Researcher: The target is the polyhydroxyalkanoic acid system protein, possibly just one domain of it.
Target sequence: MAKISVERTHDLGKEAARAKADQLAQKLSDSYGLKPQWVGDTLEFKGSGVEGAVEVGEDLIRVDVKLGLLMSAMSGMIKTEIEKALDKALA
Starting binder, the first working design: SEEEERERAERLFRRFRRAQAEFIEELRRLGDEEALREVEASREAVEYMFERYQEGKLSAATLYRALQFLYGAFLEFRDRVRAAARARQ

Co-folded model of the target and the binder:
Amino acid sequence: MAKISVERTHDLGKEAARAKADQLAQKLSDSYGLKPQWVGDTLEFKGSGVEGAVEVGEDLIRVDVKLGLLMSAMSGMIKTEIEKALDKALA
Amino acid sequence: SEEEERERAERLFRRFRRAQAEFIEELRRLGDEEALREVEASREAVEYMFERYQEGKLSAATLYRALQFLYGAFLEFRDRVRAAARARQ
Repeated sequence: MAKISVERTHDLGKEAARAKADQLAQKLSDSYGLKPQWVGDTLEFKGSGVEGAVEVGEDLIRVDVKLGLLMSAMSGMIKTEIEKALDKALA
Repeated sequence: SEEEERERAERLFRRFRRAQAEFIEELRRLGDEEALREVEASREAVEYMFERYQEGKLSAATLYRALQFLYGAFLEFRDRVRAAARARQ
């Protein structure tokens, strides 16, 4: 069972950062069938063998993902996708 | 070539799908609910990725790489479950 944690600082402010989090969640949802839902400043998502959250702050975005036993085989692929998406969103 | 990538991905998908279906039936016969839940979750993810691939929203190369990782894990898991079942007999 793999856990992924990726964190980045930003200077967008919370509202713009929330919009970027939506874009990240949409990409993951499109690729892996996740269902996103906002709970406060955290965008939570669940799917087959995947659970995660994107926490949005004024100057920090943090993505945490927990993978089921078999989905853990893709942890490296998924972490790389998250890192790339965050880097693009916050550039 | 792109054609070779598509053929490899689709061939692996069909092989994986069949292997999963066969093992799911085996798990139902064994009554191993925990293993069944894990394999069904993997099957759902694999089916979704294939649908995205068919829609042009996931490349053949990405699909093939994901399938390689998941199929390898599936085979190892299947072997482990089967070994545990035999030890209980």
Both the structures and the binding calls discussed here are computed predictions, not measurements. The first mutant changes arginine 52 to asparagine and alanine 73 to tyrosine. In the binder's second helix, Arg52 forms a salt bridge with the target's Asp30 and hydrogen-bonds to its backbone. Ala73, in the third helix, only grazes the target's Leu70 and Ala73. What happens?

Modeller: The mutant ranks far worse, so the working design stays. The model finds no reliable placement for it, which leaves no new contacts to read. Asparagine is shorter and uncharged, so losing the salt bridge is a likely cost, but tyrosine 73 may share the blame.

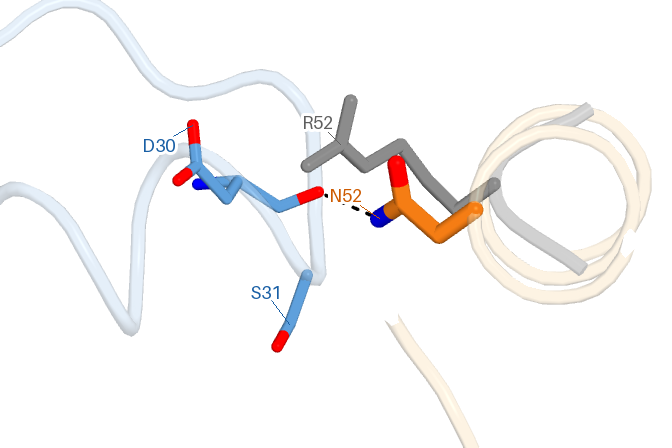
The mutation arginine 52 to asparagine near the target's Asp30 and Ser31, with the old side chain gray, the new one orange and the target's residues blue. Dashes in these pictures mark polar contacts in a single prediction; the text counts only contacts that most of the models share.

Researcher: Now arginine 52 to lysine, arginine 65 to aspartate and phenylalanine 74 to tyrosine. Arg52 holds the target's Asp30 as before; in helix 3, Arg65 packs against the target's Met77, and Phe74 lightly touches its Leu70.

Modeller: This one is also expected to be a much weaker binder, and it isn't kept. Again the predicted pose is too uncertain to give contacts. Lysine keeps the positive charge but lacks arginine's broader guanidinium group, which may matter beside Asp30. With three mutations together, that stays a guess.

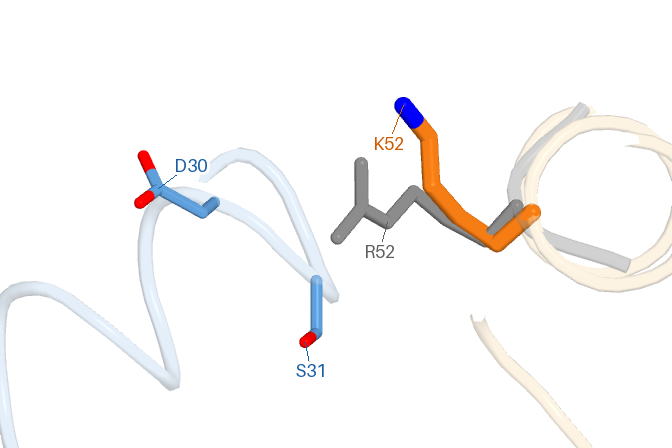
The mutation arginine 52 to lysine beside the target's Asp30 and Ser31.

Researcher: What about serine 42 to alanine with alanine 66 to leucine? Ser42, in helix 2, packs on the target's Leu70, and Ala66, in helix 3, sits against its Met74 and Met77.

Modeller: Far worse in rank, and the working design is unchanged. The mutant has no dependable pose. Leucine is bulkier than alanine, so crowding against the two methionines is possible, though the serine change isn't ruled out.

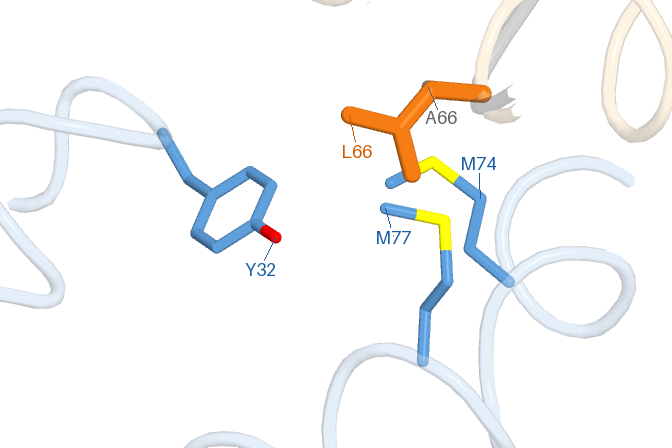
The mutation alanine 66 to leucine, laid onto the earlier design's pose, with the target's Tyr32, Met74 and Met77.

Researcher: Next, glutamate 44 to aspartate, arginine 52 to tyrosine and arginine 65 to proline. In helix 2, Glu44 hydrogen-bonds to the target's Ser48 and Arg52 pairs with its Asp30. Arg65 lies on its Met77.

Modeller: The prediction is a much weaker binder, with no trustworthy placement, so nothing carries forward. Proline fits poorly inside a helix, which probably hurts at position 65. The other two mutations could contribute as well.

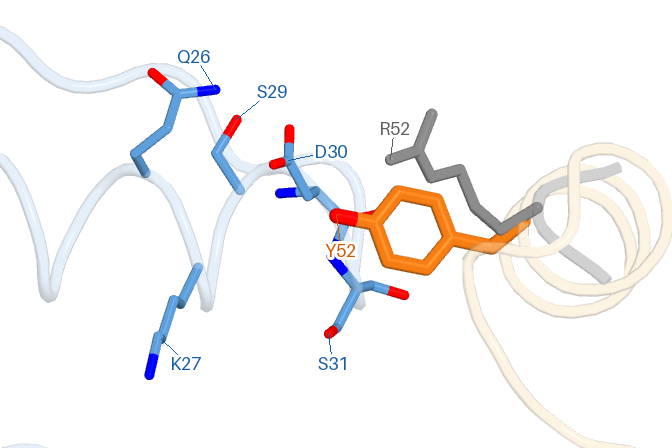
The mutation arginine 52 to tyrosine, laid onto the earlier design's pose, near the target's Gln26, Lys27, Ser29, Asp30 and Ser31.

Researcher: And glutamate 38 to methionine, valine 39 to methionine and phenylalanine 77 to leucine? Glu38 hydrogen-bonds to the backbone of the target's Leu69, its helix 2 neighbor Val39 just reaches Leu70, and Phe77, in helix 3, packs on both leucines.

Modeller: It ranks far worse, and the working design stands. No new contacts can be read, because the pose isn't settled. Leucine is smaller than phenylalanine and has no aromatic ring, so thinner packing on the target's leucines is one possible cause among three mutations.

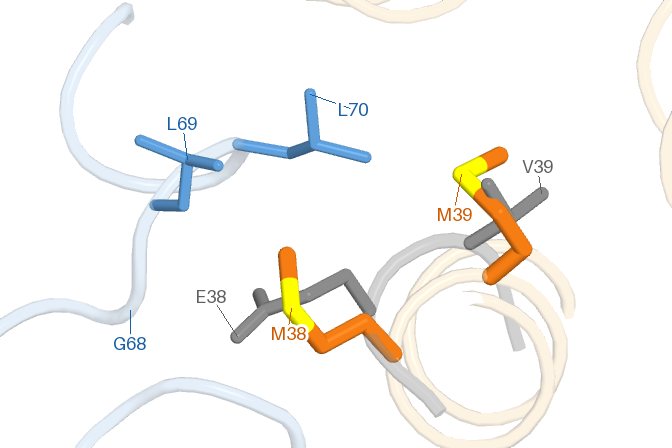
The mutations glutamate 38 to methionine and valine 39 to methionine, laid onto the earlier design's pose, near the target's Gly68, Leu69 and Leu70.

Researcher: Try alanine 41 to leucine with phenylalanine 77 to methionine. Ala41, in helix 2, barely meets the target's Ser48 and Gly49; Phe77 still covers Leu69 and Leu70.

Modeller: The two designs rank about level, so the working design isn't replaced. Leu41 now packs on Ser48 and Gly49, while Met77 keeps Leu70 but loses Leu69. The gain and the loss may offset each other.

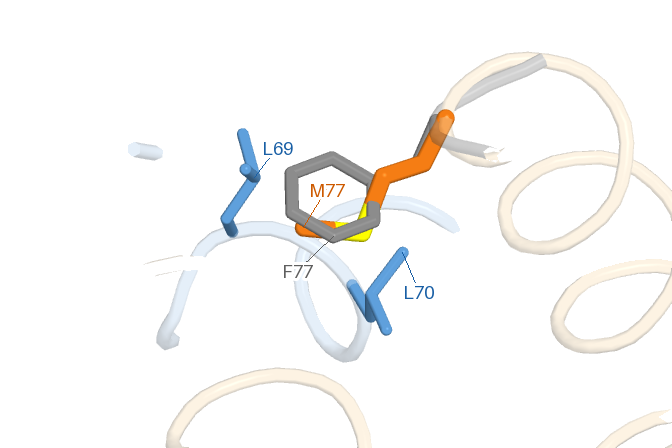
The mutation phenylalanine 77 to methionine beside the target's Leu69 and Leu70.

Researcher: Then tyrosine 48 to histidine and phenylalanine 69 to leucine. Tyr48, in helix 2, hydrogen-bonds to the backbone of the target's Ser29 and Asp30 and packs on Ser31, Tyr32 and Gly33. Phe69, in helix 3, packs on its Ala73 and Met77.

Modeller: This mutant ranks better and becomes the working design. His48 packs on Tyr32 and Gly33 and hydrogen-bonds to the backbone of Gly33, while Leu69 keeps both of the old contacts. Nearby, the binder's Glu44 now packs on Ser48 and its Arg52 on Ser31. Histidine is smaller than tyrosine, which may give these neighbors room, but the two mutations aren't separated.

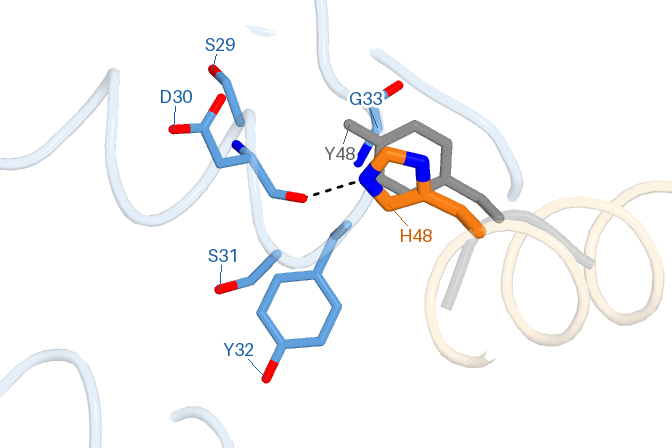
The mutation tyrosine 48 to histidine near the target's Ser29, Asp30, Ser31, Tyr32 and Gly33.

Researcher: Suppose histidine 48 goes back to tyrosine and alanine 73 becomes valine. His48 has the Tyr32 and Gly33 contacts just described, and Ala73 only skims the target's Leu70 and Ala73.

Modeller: It is expected to be a much weaker binder, so His48 and Ala73 stay. Yet the contacts look fuller: Tyr48 regains the backbone hydrogen bonds to Ser29 and Asp30 and packs on residues 30 to 33, and Val73 packs on Leu70 and Ala73. The contacts don't explain the drop.

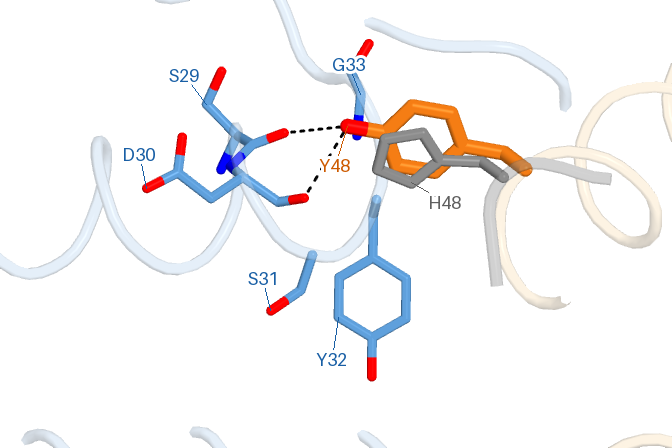
The mutation histidine 48 to tyrosine near the target's Ser29, Asp30, Ser31, Tyr32 and Gly33.

Researcher: Now glutamate 44 to leucine and alanine 45 to glutamate, side by side in helix 2. Glu44 hydrogen-bonds to and packs on the target's Ser48; Ala45 packs on its Met71.

Modeller: Far worse, with no firm pose, and the working design holds. Glutamate 45 would bring a negative charge to oily Met71, a probable penalty, though the loss can't be pinned on it alone.

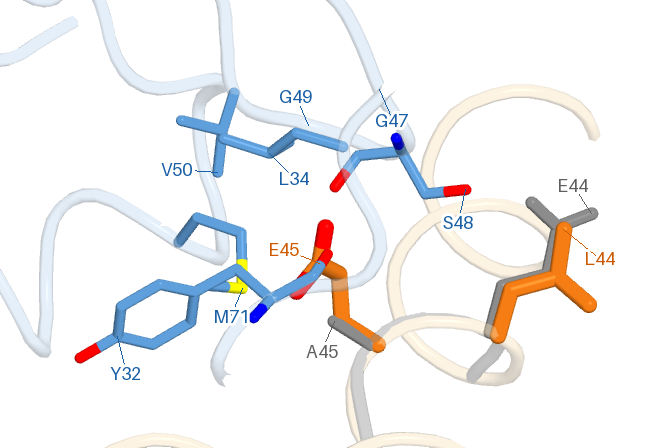
The mutations alanine 45 to glutamate and glutamate 44 to leucine, laid onto the earlier design's pose, near the target's Tyr32, Leu34, Gly47, Ser48, Gly49, Val50 and Met71.

Researcher: How about glutamate 38 to lysine with phenylalanine 77 to tyrosine? Glu38 hydrogen-bonds to the backbone of the target's Leu69, and Phe77 packs on Leu69 and Leu70.

Modeller: The mutant ranks worse and is dropped. Lys38 packs on Leu69 without the hydrogen bond, Tyr77 keeps both leucines, and Glu44 no longer packs on Ser48. A charged lysine suits a leucine poorly, which may be part of the cost.

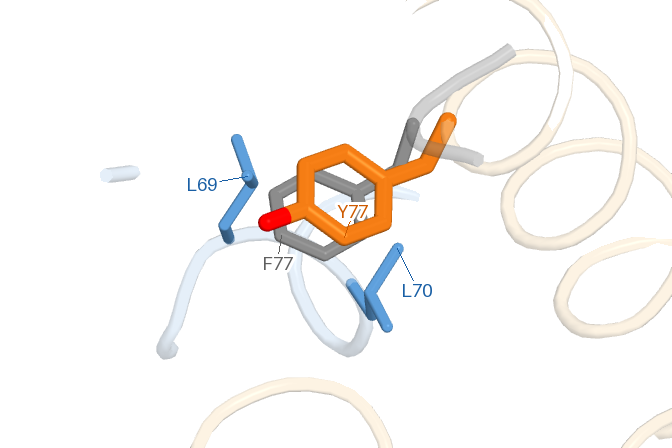
The mutation phenylalanine 77 to tyrosine beside the target's Leu69 and Leu70.

Researcher: And alanine 41 to proline with phenylalanine 77 to isoleucine? In the working design, Ala41 packs on the target's Ser48, and Phe77 on its two leucines.

Modeller: A weaker binder is expected, so neither mutation is kept. Pro41 hardly touches Ser48 and Gly49, Ile77 still packs on both leucines, and Glu44 again loses its packing on Ser48. Proline's poor fit in a helix is a plausible reason.

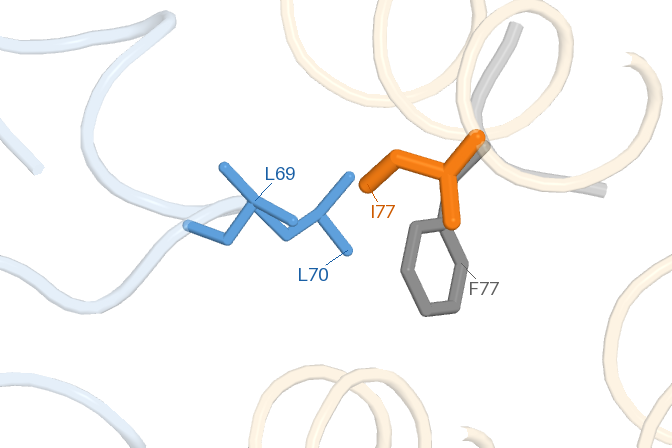
The mutation phenylalanine 77 to isoleucine beside the target's Leu69 and Leu70.

Researcher: Next, arginine 8 to lysine, glutamate 38 to tyrosine and alanine 41 to aspartate. Arg8, in helix 1, has no steady target contact; Glu38 bonds to the Leu69 backbone, and Ala41 packs on Ser48.

Modeller: This mutant ranks better, and all three mutations enter the working design. Tyr38 gives up the hydrogen bond but packs on Leu69 and Leu70, and Asp41 packs on Ser48 and Gly49. Tyrosine's aromatic ring probably suits the leucines better than a charged glutamate, though the mutations came together.

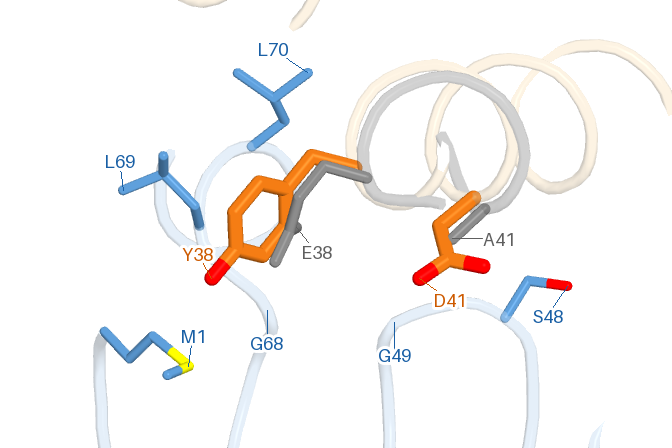
The mutations glutamate 38 to tyrosine and alanine 41 to aspartate near the target's Met1, Ser48, Gly49, Gly68, Leu69 and Leu70.

Researcher: Does aspartate 41 to alanine with histidine 48 to tyrosine change things? Asp41 packs on the target's Ser48 and Gly49. His48 now hydrogen-bonds to the backbone of Asp30 and Gly33 and packs on Tyr32 and Gly33.

Modeller: It ranks worse, so Asp41 and His48 remain. Ala41 keeps only Ser48, while Tyr48 bonds to the backbone of Ser29 and Asp30 and packs on Ser31, Tyr32 and Gly33. Alanine's smaller size may explain the lost Gly49 contact, but not necessarily the whole result.

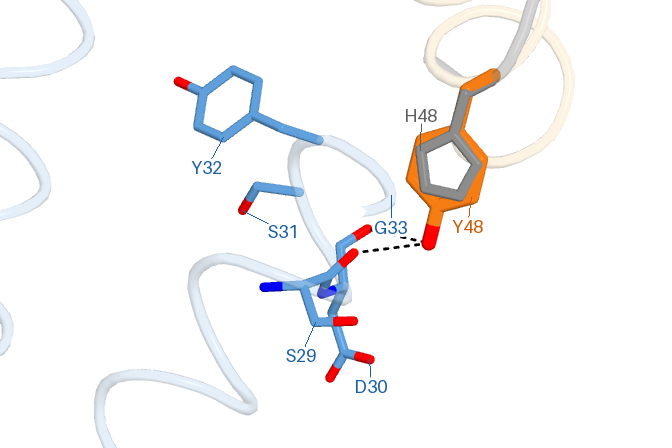
The mutation histidine 48 to tyrosine near the target's Ser29, Asp30, Ser31, Tyr32 and Gly33, in the design carrying Asp41.

Researcher: What do tyrosine 38 to lysine and leucine 69 to arginine do? Tyr38 packs on the target's Leu69 and Leu70, and the binder's Leu69 on its Ala73 and Met77.

Modeller: The prediction is a weaker binder, and the working design stays put. Lys38 keeps only Leu69, Arg69 still packs on Ala73 and Met77, and the binder's Met49 loses Met74. Two positive charges now face a largely nonpolar surface, a likely handicap.

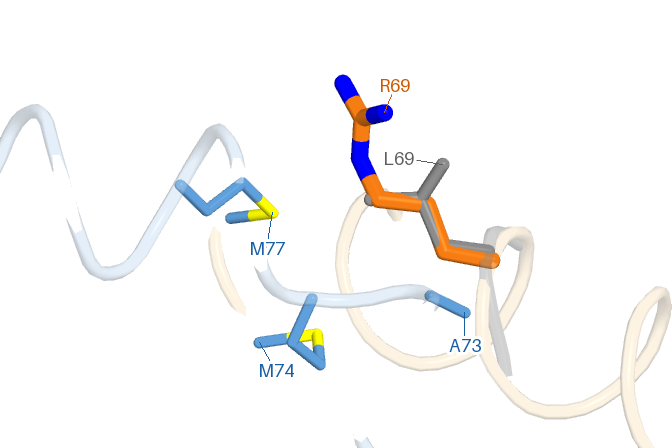
The mutation leucine 69 to arginine near the target's Ala73, Met74 and Met77.

Researcher: Consider glutamate 25 to proline and glutamate 44 to glutamine. Glu25, in helix 1, makes no steady target contact; Glu44 hydrogen-bonds to and packs on Ser48.

Modeller: It ranks better and becomes the working design. Pro25 still makes no steady contact, and Gln44 only brushes Ser48. The contacts don't account for the gain.

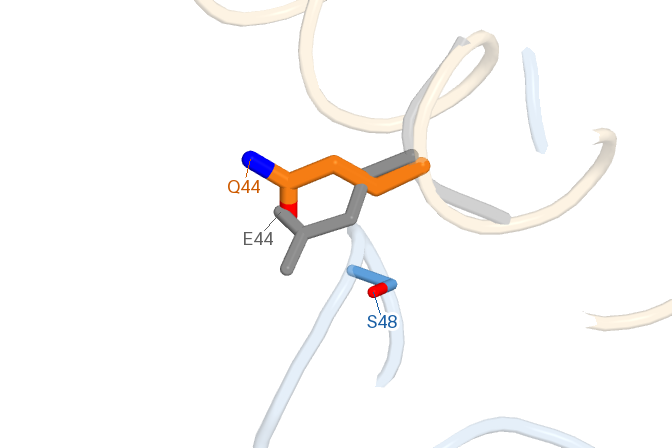
The mutation glutamate 44 to glutamine beside the target's Ser48.

Researcher: And arginine 65 to methionine with leucine 69 to phenylalanine, both in helix 3? Arg65 packs on the target's Met77, and Leu69 on Ala73 and Met77.

Modeller: Far worse, without a settled pose, so both original residues stay. The reason is unclear: methionine should suit Met77, and the starting design carried Phe69 with a clear pose.

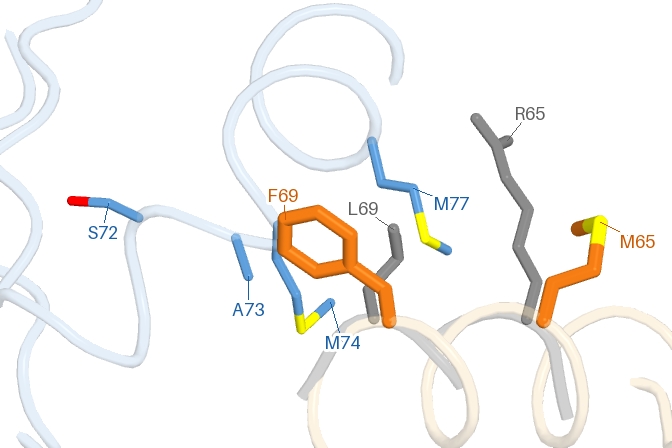
The mutations leucine 69 to phenylalanine and arginine 65 to methionine, laid onto the earlier design's pose, near the target's Ser72, Ala73, Met74 and Met77.

Researcher: Which design comes out on top?

Modeller: The one with Pro25 and Gln44, which also carries Lys8, Tyr38, Asp41, His48 and Leu69. It ranks far better than the starting design.
Best design: SEEEEREKAERLFRRFRRAQAEFIPELRRLGDEEALRYVEDSRQAVEHMFERYQEGKLSAATLYRALQLLYGAFLEFRDRVRAAARARQ

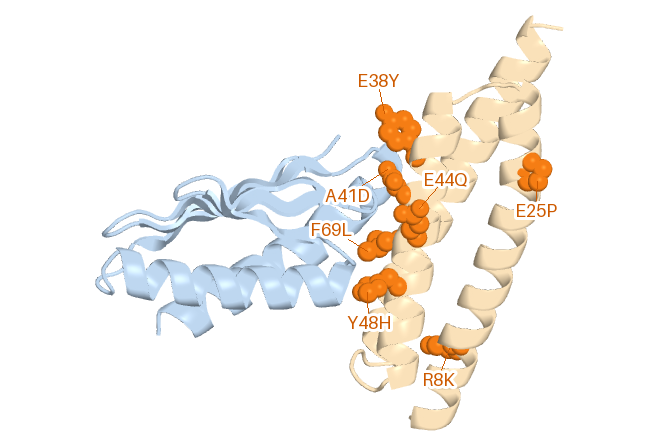
The whole complex of the best design, with the target pale blue, the binder pale orange and the side chains that differ from the start shown as orange spheres.

Researcher: So what does this target want from a binder?

Modeller: The predictions favor two helices with a mostly nonpolar face against the target's Leu69, Leu70, Met71, Ala73, Met74 and Met77. On the binder, Tyr38 and Phe77 cover the leucines; lysine at 38 did poorly twice, and no replacement for Phe77 ranked better, though methionine came out level in its pair. Leu69 and Leu70 serve the alanine and methionines, and arginine at 69 is best avoided. Small Ala45 and Ala66 look worth keeping where they meet methionines.

Toward the target's loops, the predictions favor Arg52 at Asp30, His48 rather than tyrosine near Gly33, and Asp41 rather than proline by Ser48 and Gly49. Arg65 also seems worth keeping, since every mutant that changed it ranked far worse. Gln44 is favored without a clear reason. No mutation was tried alone, so each of these preferences keeps some doubt.